Researcher: The target is deoxycytidylate deaminase from Spiroplasma: MTKHRDDFISWDEYFMAIAELNAMRSKDPQTQVGCVVVNNLNKIISSGYNGFPRGISNDDYPWERNSSDEFQNKYPYIVHAEMNAIVSSRDDLSGCDIYTTLFPCHQCTKVIIQAGIRHVYFGSNKYDGTPDNIAAKKMLTDVNITFSQKPPIKVKLIKNL

The starting design is a 71-residue minibinder: SPFRETEDDLRRELRRLARRGASKSELVDVIMEYSRRRFRLSDREVAEYRQDSLRRDDNWLEDFIEGRMPY

The predicted pose of the binder on its target:
């Protein structure tokens, strides 16, 4: 009797890899973030990556982060991957999980909570310990939304030649 | 509020301490004390978040001190 192969990737590996692939769409020169929202049947319901709002020219808005003028930096204008995934969904996200390449900021955490997402899986904890990160973790903990780090997945596109 | 520190106040203090040669753990402790007061963290929460902060590479701290957000 032929048995199935044992070296297939797990669901967690699969969803983290898709999140990493989504991050490769980001035009942000410093930080590229991607995410997927998954239901309890392991269906990807929505995905997102960080960028400027829909309809805005990426050439007309700043990608800088070091200007002393805050409105000459990207931060007032950028939309995070989690926000993009949640806002663009036509489906109810209650009870879903989110897989994201970087722990969500406190603003995206509010949206994750309001969407009814129950579990946050993240790749990078790069900014753990900042006040923003602590605010996000406190909100998730207070509403009993779990969060756990998943092993990093690197995605490589091998193009012709 | 006259009893609240802003995040800019925190950054100025961290920058001052870094110029004096404070270690990563000393700078993290300043951030943890700010966060304890602001978020009313328990001792357990502070210990956990402190450990998480210390496991990371050092460039996040420089980015935070200089006001560079990750995204």
């Amino acid at each position: 009797m032929t048995k199935h192969r044992d070296d297939f990737i797990s669901w967690d590996e699969y969803f983290m890899a898709i999140a990493e692939l989504n991050a490769m769409r980001s035009k942000d020169p410093q930080t590229q973030v991607g995410c997927v929202v998954v239901n309890n049947l392991n269906k990807i319901i929505s995905s997102g990556y960080n960028g400027f709002p829909r309809g805005i020219s990426n050439d007309d808005y700043p990608w800088e982060r070091n200007s002393s003028d805050e409105f000459q930096n990207k931060y007032p204008y950028i939309v995070h991957a989690e926000m993009n995934a949640i806002v663009s969904s036509r489906d109810d996200l209650s009870g879903c999980d989110i897989y994201t390449t970087l722990f969500p900021c406190h603003q995206c955490t509010k949206v994750i909570i309001q969407a009814g997402i129950r579990h946050v899986y993240f790749g990078s904890n790069k900014y753990d310990g900042t006040p923003d990160n602590i605010a996000a973790k406190k909100m998730l903990t207070d509403v009993n939304i779990t969060f756990s780090q998943k092993p990093p997945i690197k995605v490589k596109l091998i193009k012709n030649l | 509020s006259p009893f609240r520190e802003t995040e800019d106040d925190l950054r100025r203090e961290l920058r001052r301490l870094a110029r004096r040669g404070a270690s990563k753990s000393e700078l993290v402790d300043v951030i943890m004390e700010y966060s304890r007061r602001r978020f009313r963290l328990s001792d357990r929460e502070v210990a956990e978040y402190r450990q998480d902060s210390l496991r990371r590479d050092d460039n996040w701290l420089e980015d935070f001190i200089e006001g560079r957000m990750p995204y």

What does the site look like?

Modeller: Every structure and binding outcome here comes from computation, not experiment. The binder's middle helices cover the target's P131 and I134, its R56 meets the target's N125–D128 loop, and its tail reaches the target's T31, Y75, H80 and L102. Each step is compared with the best design so far.

Researcher: What does I31L do, in the binder's second helix?

Modeller: Predicted affinity is about the same. Leucine keeps isoleucine's contact with the target's P131 and adds G129, but the calculation hardly distinguishes these similar hydrophobic residues. We keep isoleucine.

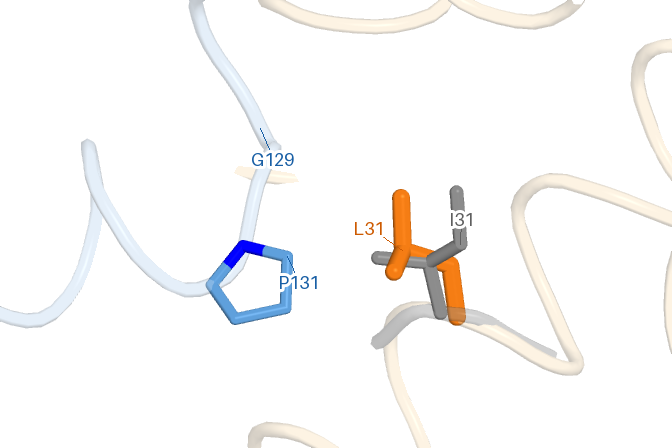
I31L near the target's G129 and P131, with the old side chain gray, the new one orange and target residues blue. Here and below, any dashes link polar atoms that lie close in one sampled model; the text counts only contacts that most of the models share.

Researcher: And R56Y, in a binder loop?

Modeller: The predicted effect is roughly neutral, so arginine stays. It hydrogen-bonds to the target's backbone at N125, K126 and D128, whereas tyrosine only rests against N125. A new contact between binder E7 and target P131 may partly compensate.

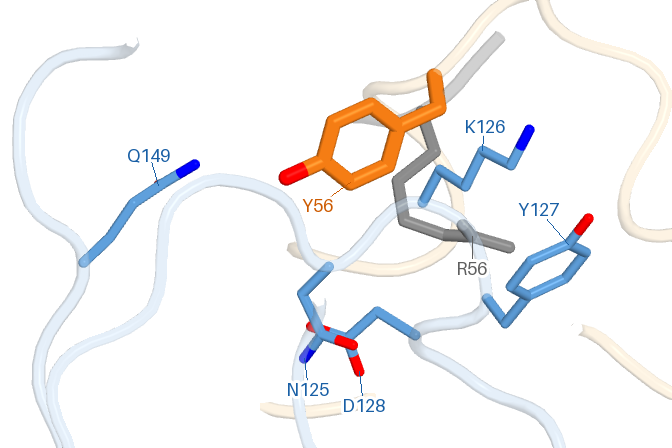
R56Y beside the target's N125–D128 loop.

Researcher: What about P70Y, in the tail?

Modeller: Predicted affinity rises sharply. Proline touches the target's Y127 and makes a backbone hydrogen bond to T31. Tyrosine gives up that bond but packs against the target's L102, C105, Y127 and D132, hydrogen-bonding to D132. Its larger ring and polar tip probably fill the site better. This becomes the best design so far.

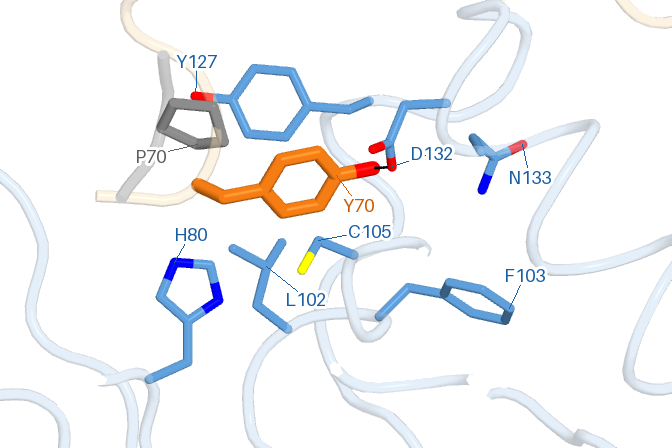
P70Y with the target's L102, C105, Y127 and D132.

Researcher: Next is L27M, in the second helix.

Modeller: The calculation disfavors it. Neither residue holds a target contact, so the effect is presumably indirect: binder R56 loses its hydrogen bonds to the target's K126 and D128 backbone. Leucine stays.

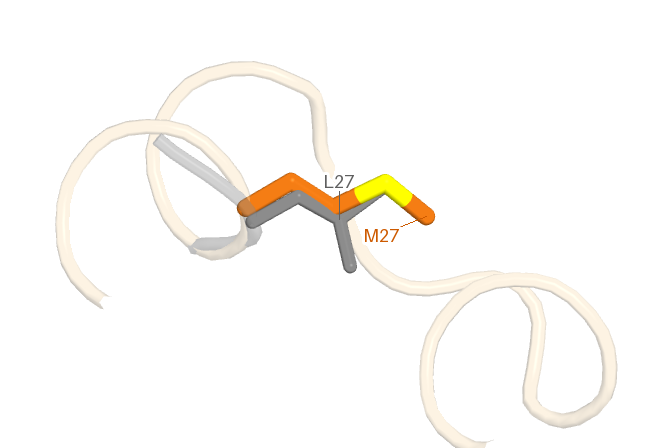
L27M, with the old binder overlaid on the new pose and no target residue close enough to draw.

Researcher: How does M69F fare, in the tail?

Modeller: Predicted affinity falls. Methionine now lies against the target's Y127 and T130, and phenylalanine trades both for Y75. A rigid ring may fit less well than a flexible chain, so we retain methionine.

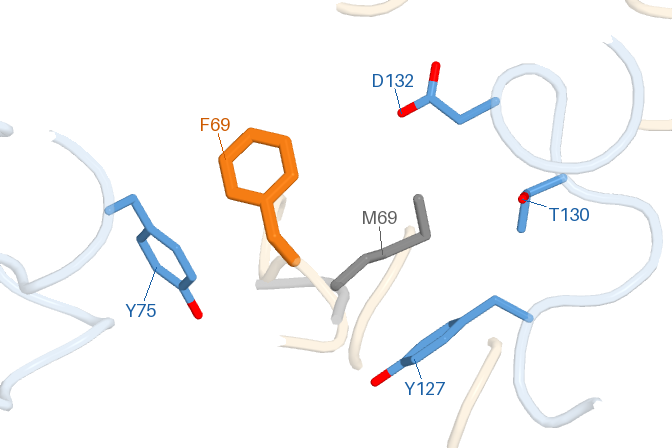
M69F near the target's Y75, Y127 and T130.

Researcher: What happens with R56G?

Modeller: The predicted effect is negative, and we drop it. Arginine's hydrogen bonds to the target's K126 and D128 disappear, glycine only grazes N125, and the binder shifts position. The side chain may help steady it against this loop.

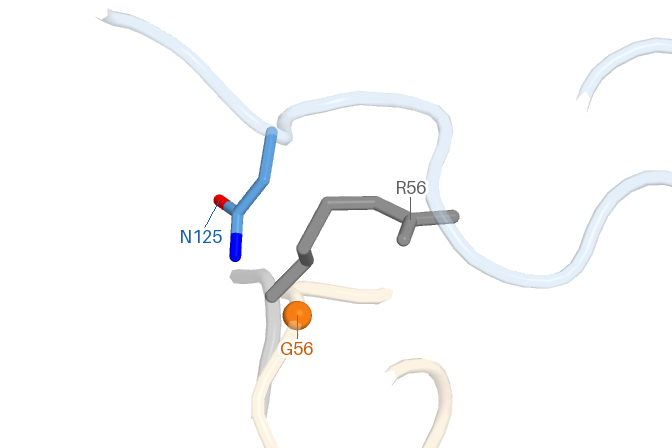
R56G near the target's N125, with the old binder overlaid on the new pose.

Researcher: And Q51A, in the third helix?

Modeller: Predicted affinity barely moves. Neither residue makes a lasting target contact, and the loss of a salt bridge between binder D63 and target R65 has no evident cost. Glutamine stays.

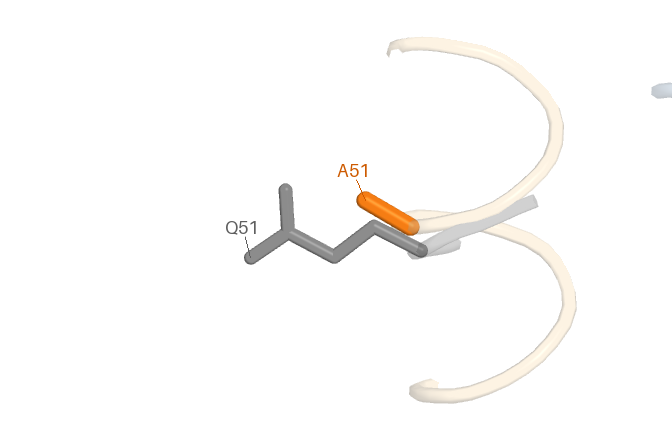
Q51A, with no target residue near enough to show.

Researcher: What does Y70D do?

Modeller: The calculation favors it. Aspartate abandons tyrosine's contacts with the target's L102, C105 and D132. Instead it forms salt bridges with the target's R65 and K74, hydrogen bonds to T31 and Y75, and a backbone hydrogen bond to Y127. Pairing with two positive residues probably outweighs sitting near the target's negative D28. The best design so far now carries D70.

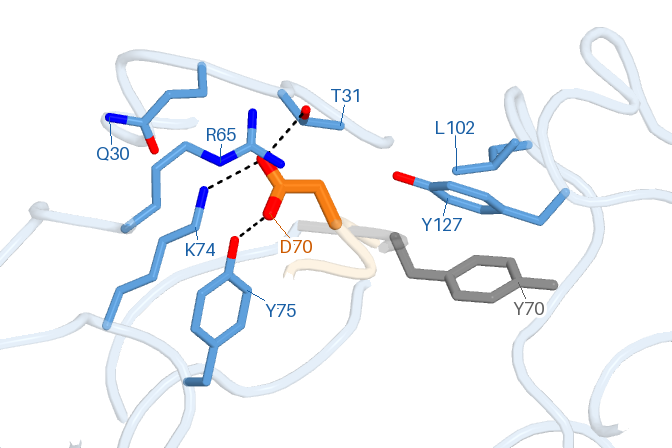
Y70D among the target's T31, R65, K74, Y75 and Y127.

Researcher: What about M69R next to it?

Modeller: Predicted affinity is much lower, so methionine stays. Arginine loses the packing against the target's Y127 and T130, leaving just a backbone hydrogen bond to Y75. A charged group seems a poor replacement for a nonpolar one here.

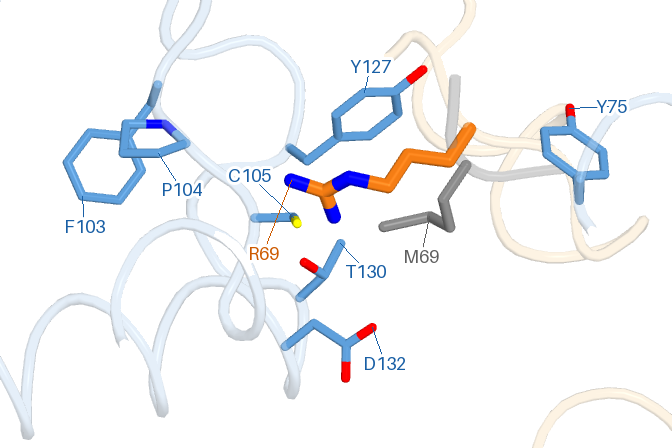
M69R with the target's Y75, Y127 and T130.

Researcher: And R56G, now with D70 present?

Modeller: Predicted affinity falls here too. Glycine loses arginine's bonds to the target's K126 and D128. Binder S53 picks up a hydrogen bond to the D128 backbone, apparently not enough. We keep arginine, though the earlier tyrosine result suggests another large side chain might serve.

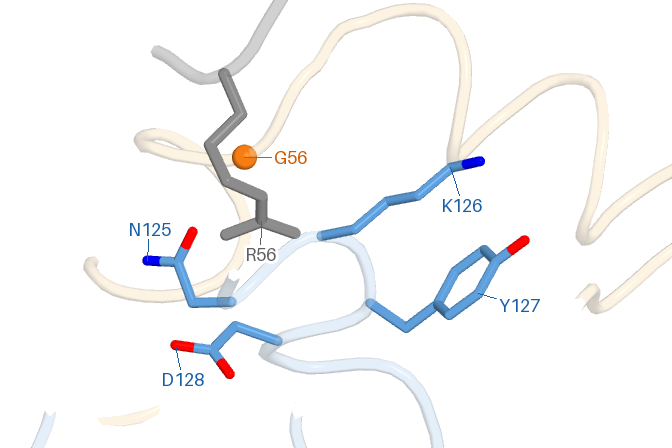
R56G beside the target's K126 and D128.

Researcher: Does E13R, in the first helix, change anything?

Modeller: The predicted effect is negligible. Neither residue has a steady target contact, which may be why the charge reversal goes unnoticed. It isn't carried forward.

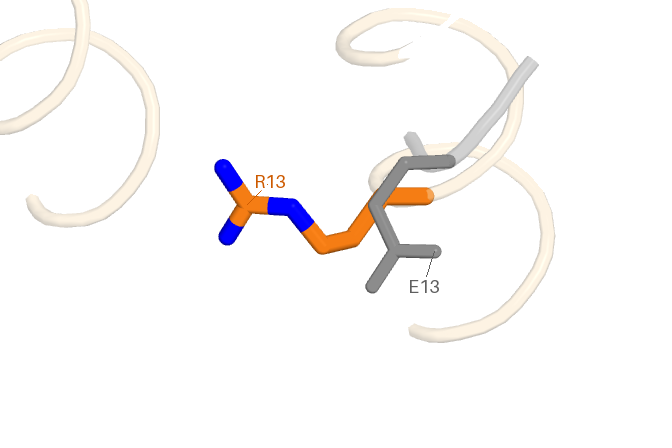
E13R, with no target residue within drawing range.

Researcher: How about M69E?

Modeller: It is strongly disfavored by the calculation and set aside. Glutamate keeps methionine's contact with the target's Y127 but loses T130. Since either charge fares badly, the cost may lie in burying a charged group.

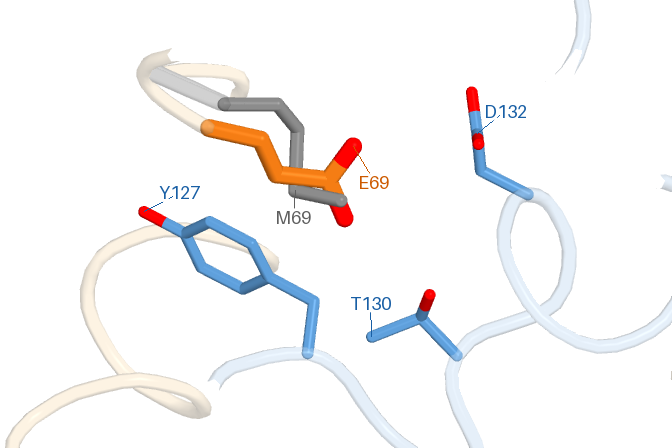
M69E near the target's Y127, T130 and D132.

Researcher: What does Y71R do at the binder's C-terminus?

Modeller: Predicted affinity drops steeply. Tyrosine sits in a pocket formed by the target's H80, L102, P104, C105 and Y127, with a backbone hydrogen bond to N50. Arginine loses Y127 and N50, despite gaining a salt bridge to the target's D132 and a hydrogen bond to its F103 backbone. The pocket seems to prefer a ring, and tyrosine stays.

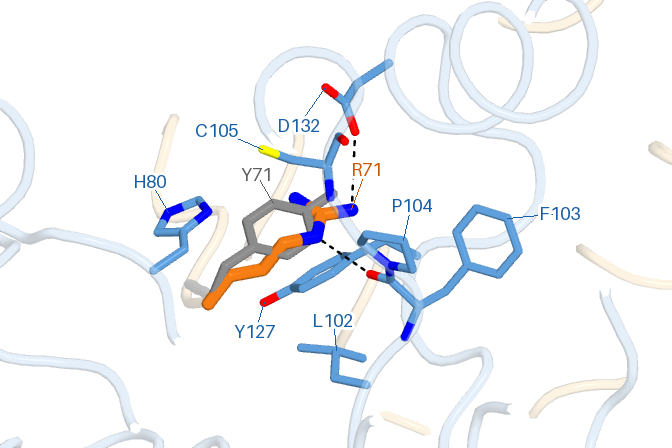
Y71R among the target's H80, L102, F103, P104, C105, Y127 and D132.

Researcher: And D70K?

Modeller: The predicted effect is strongly negative. Lysine finds a salt bridge with the target's E70 but forfeits those with R65 and K74, along with the hydrogen bonds to T31 and Y75. That supports charge pairing as aspartate's advantage, and we keep it.

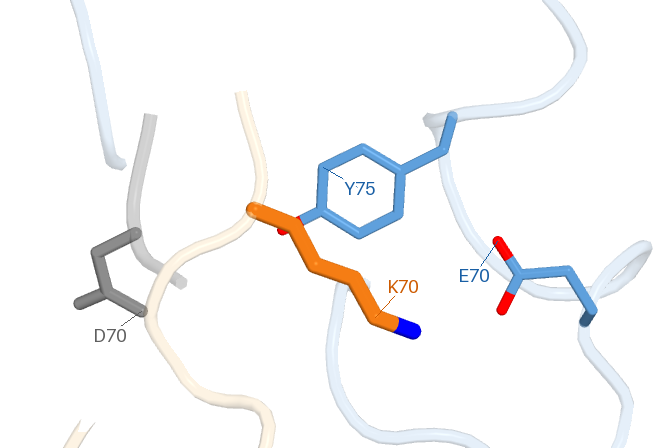
D70K near the target's E70 and Y75, with the old binder overlaid on the new pose.

Researcher: What happens with M69Y?

Modeller: Predicted affinity is lower, so methionine remains. Tyrosine touches the target's Y127 but misses T130, as does every replacement tried here. Methionine's slim, flexible chain may be what reaches both.

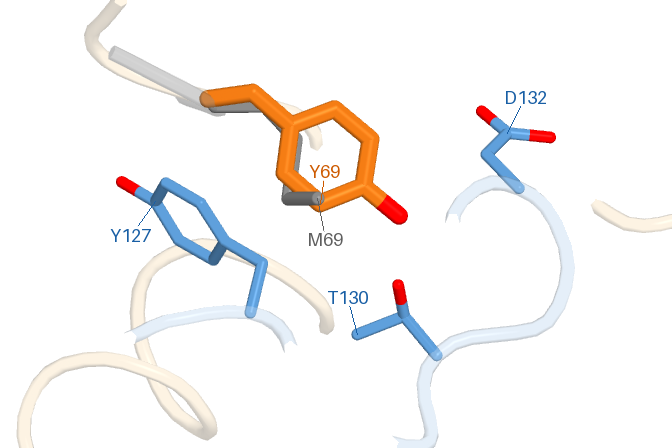
M69Y beside the target's Y127 and T130.

Researcher: How does Y71W fare?

Modeller: The calculation disfavors it. Tryptophan keeps all of tyrosine's partners, adds the target's D132 and hydrogen-bonds to the F103 backbone, so its own contacts don't explain the result. The larger ring may crowd the pocket. We stay with tyrosine.

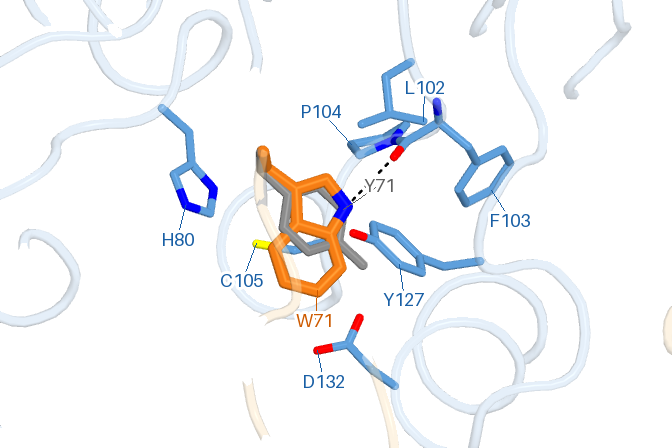
Y71W with the target's H80, L102, F103, P104, C105, Y127 and D132.

Researcher: And Y71L?

Modeller: Predicted affinity is far lower, and we discard it. The binder has no reliable modelled placement, so no new contacts can be set against tyrosine's. Hydrophobicity alone appears insufficient for this pocket.

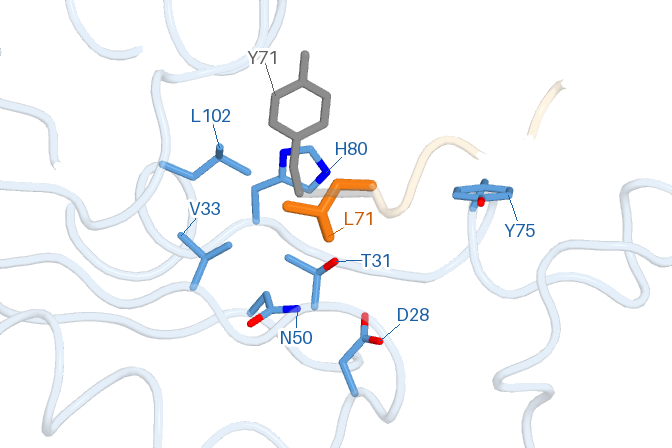
Y71L near the target's N50, Y75, H80 and L102.

Researcher: Which design comes out best overall?

Modeller: The starting design with a single substitution, P70D, reached by way of tyrosine. Its predicted affinity is much higher than at the start, and its interface is modelled with confidence.

The sequence is: SPFRETEDDLRRELRRLARRGASKSELVDVIMEYSRRRFRLSDREVAEYRQDSLRRDDNWLEDFIEGRMDY

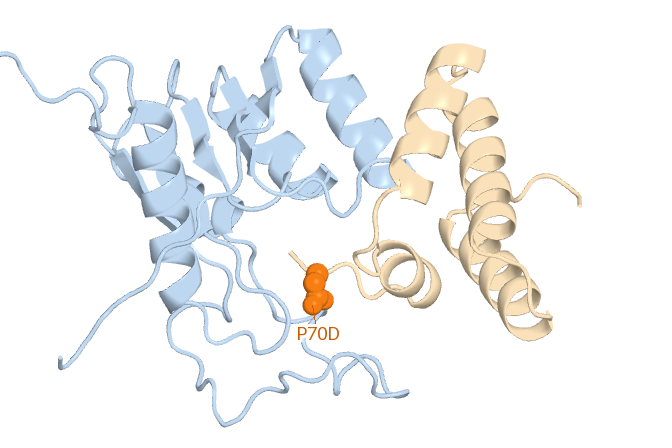
The final complex, with the target pale blue, the binder pale orange and the changed side chain as orange spheres.

Researcher: So what does this target want from a binder?

Modeller: The predictions put most weight on the binder's tail. At 69 they favor methionine, nonpolar and flexible, against the target's Y127 and T130. At 70 they favor aspartate, paired with the target's R65 and K74, with tyrosine a runner-up that uses different contacts. At 71 they favor tyrosine, filling the pocket around the target's H80, L102 and P104.

Binder position 56 appears to need a substantial side chain against the target's N125–D128 loop. The binder's Y34, F39, L41, Y49, W60 and F64 cover the target's K126–A135 stretch, though no step tests them.

The calculation disfavors charges or rings at 69, lysine at 70, arginine, leucine or tryptophan at 71, and glycine at 56. Away from the interface, the substitutions at 13 and 51 bring no predicted gain, and methionine at 27 lowers predicted affinity without touching the target.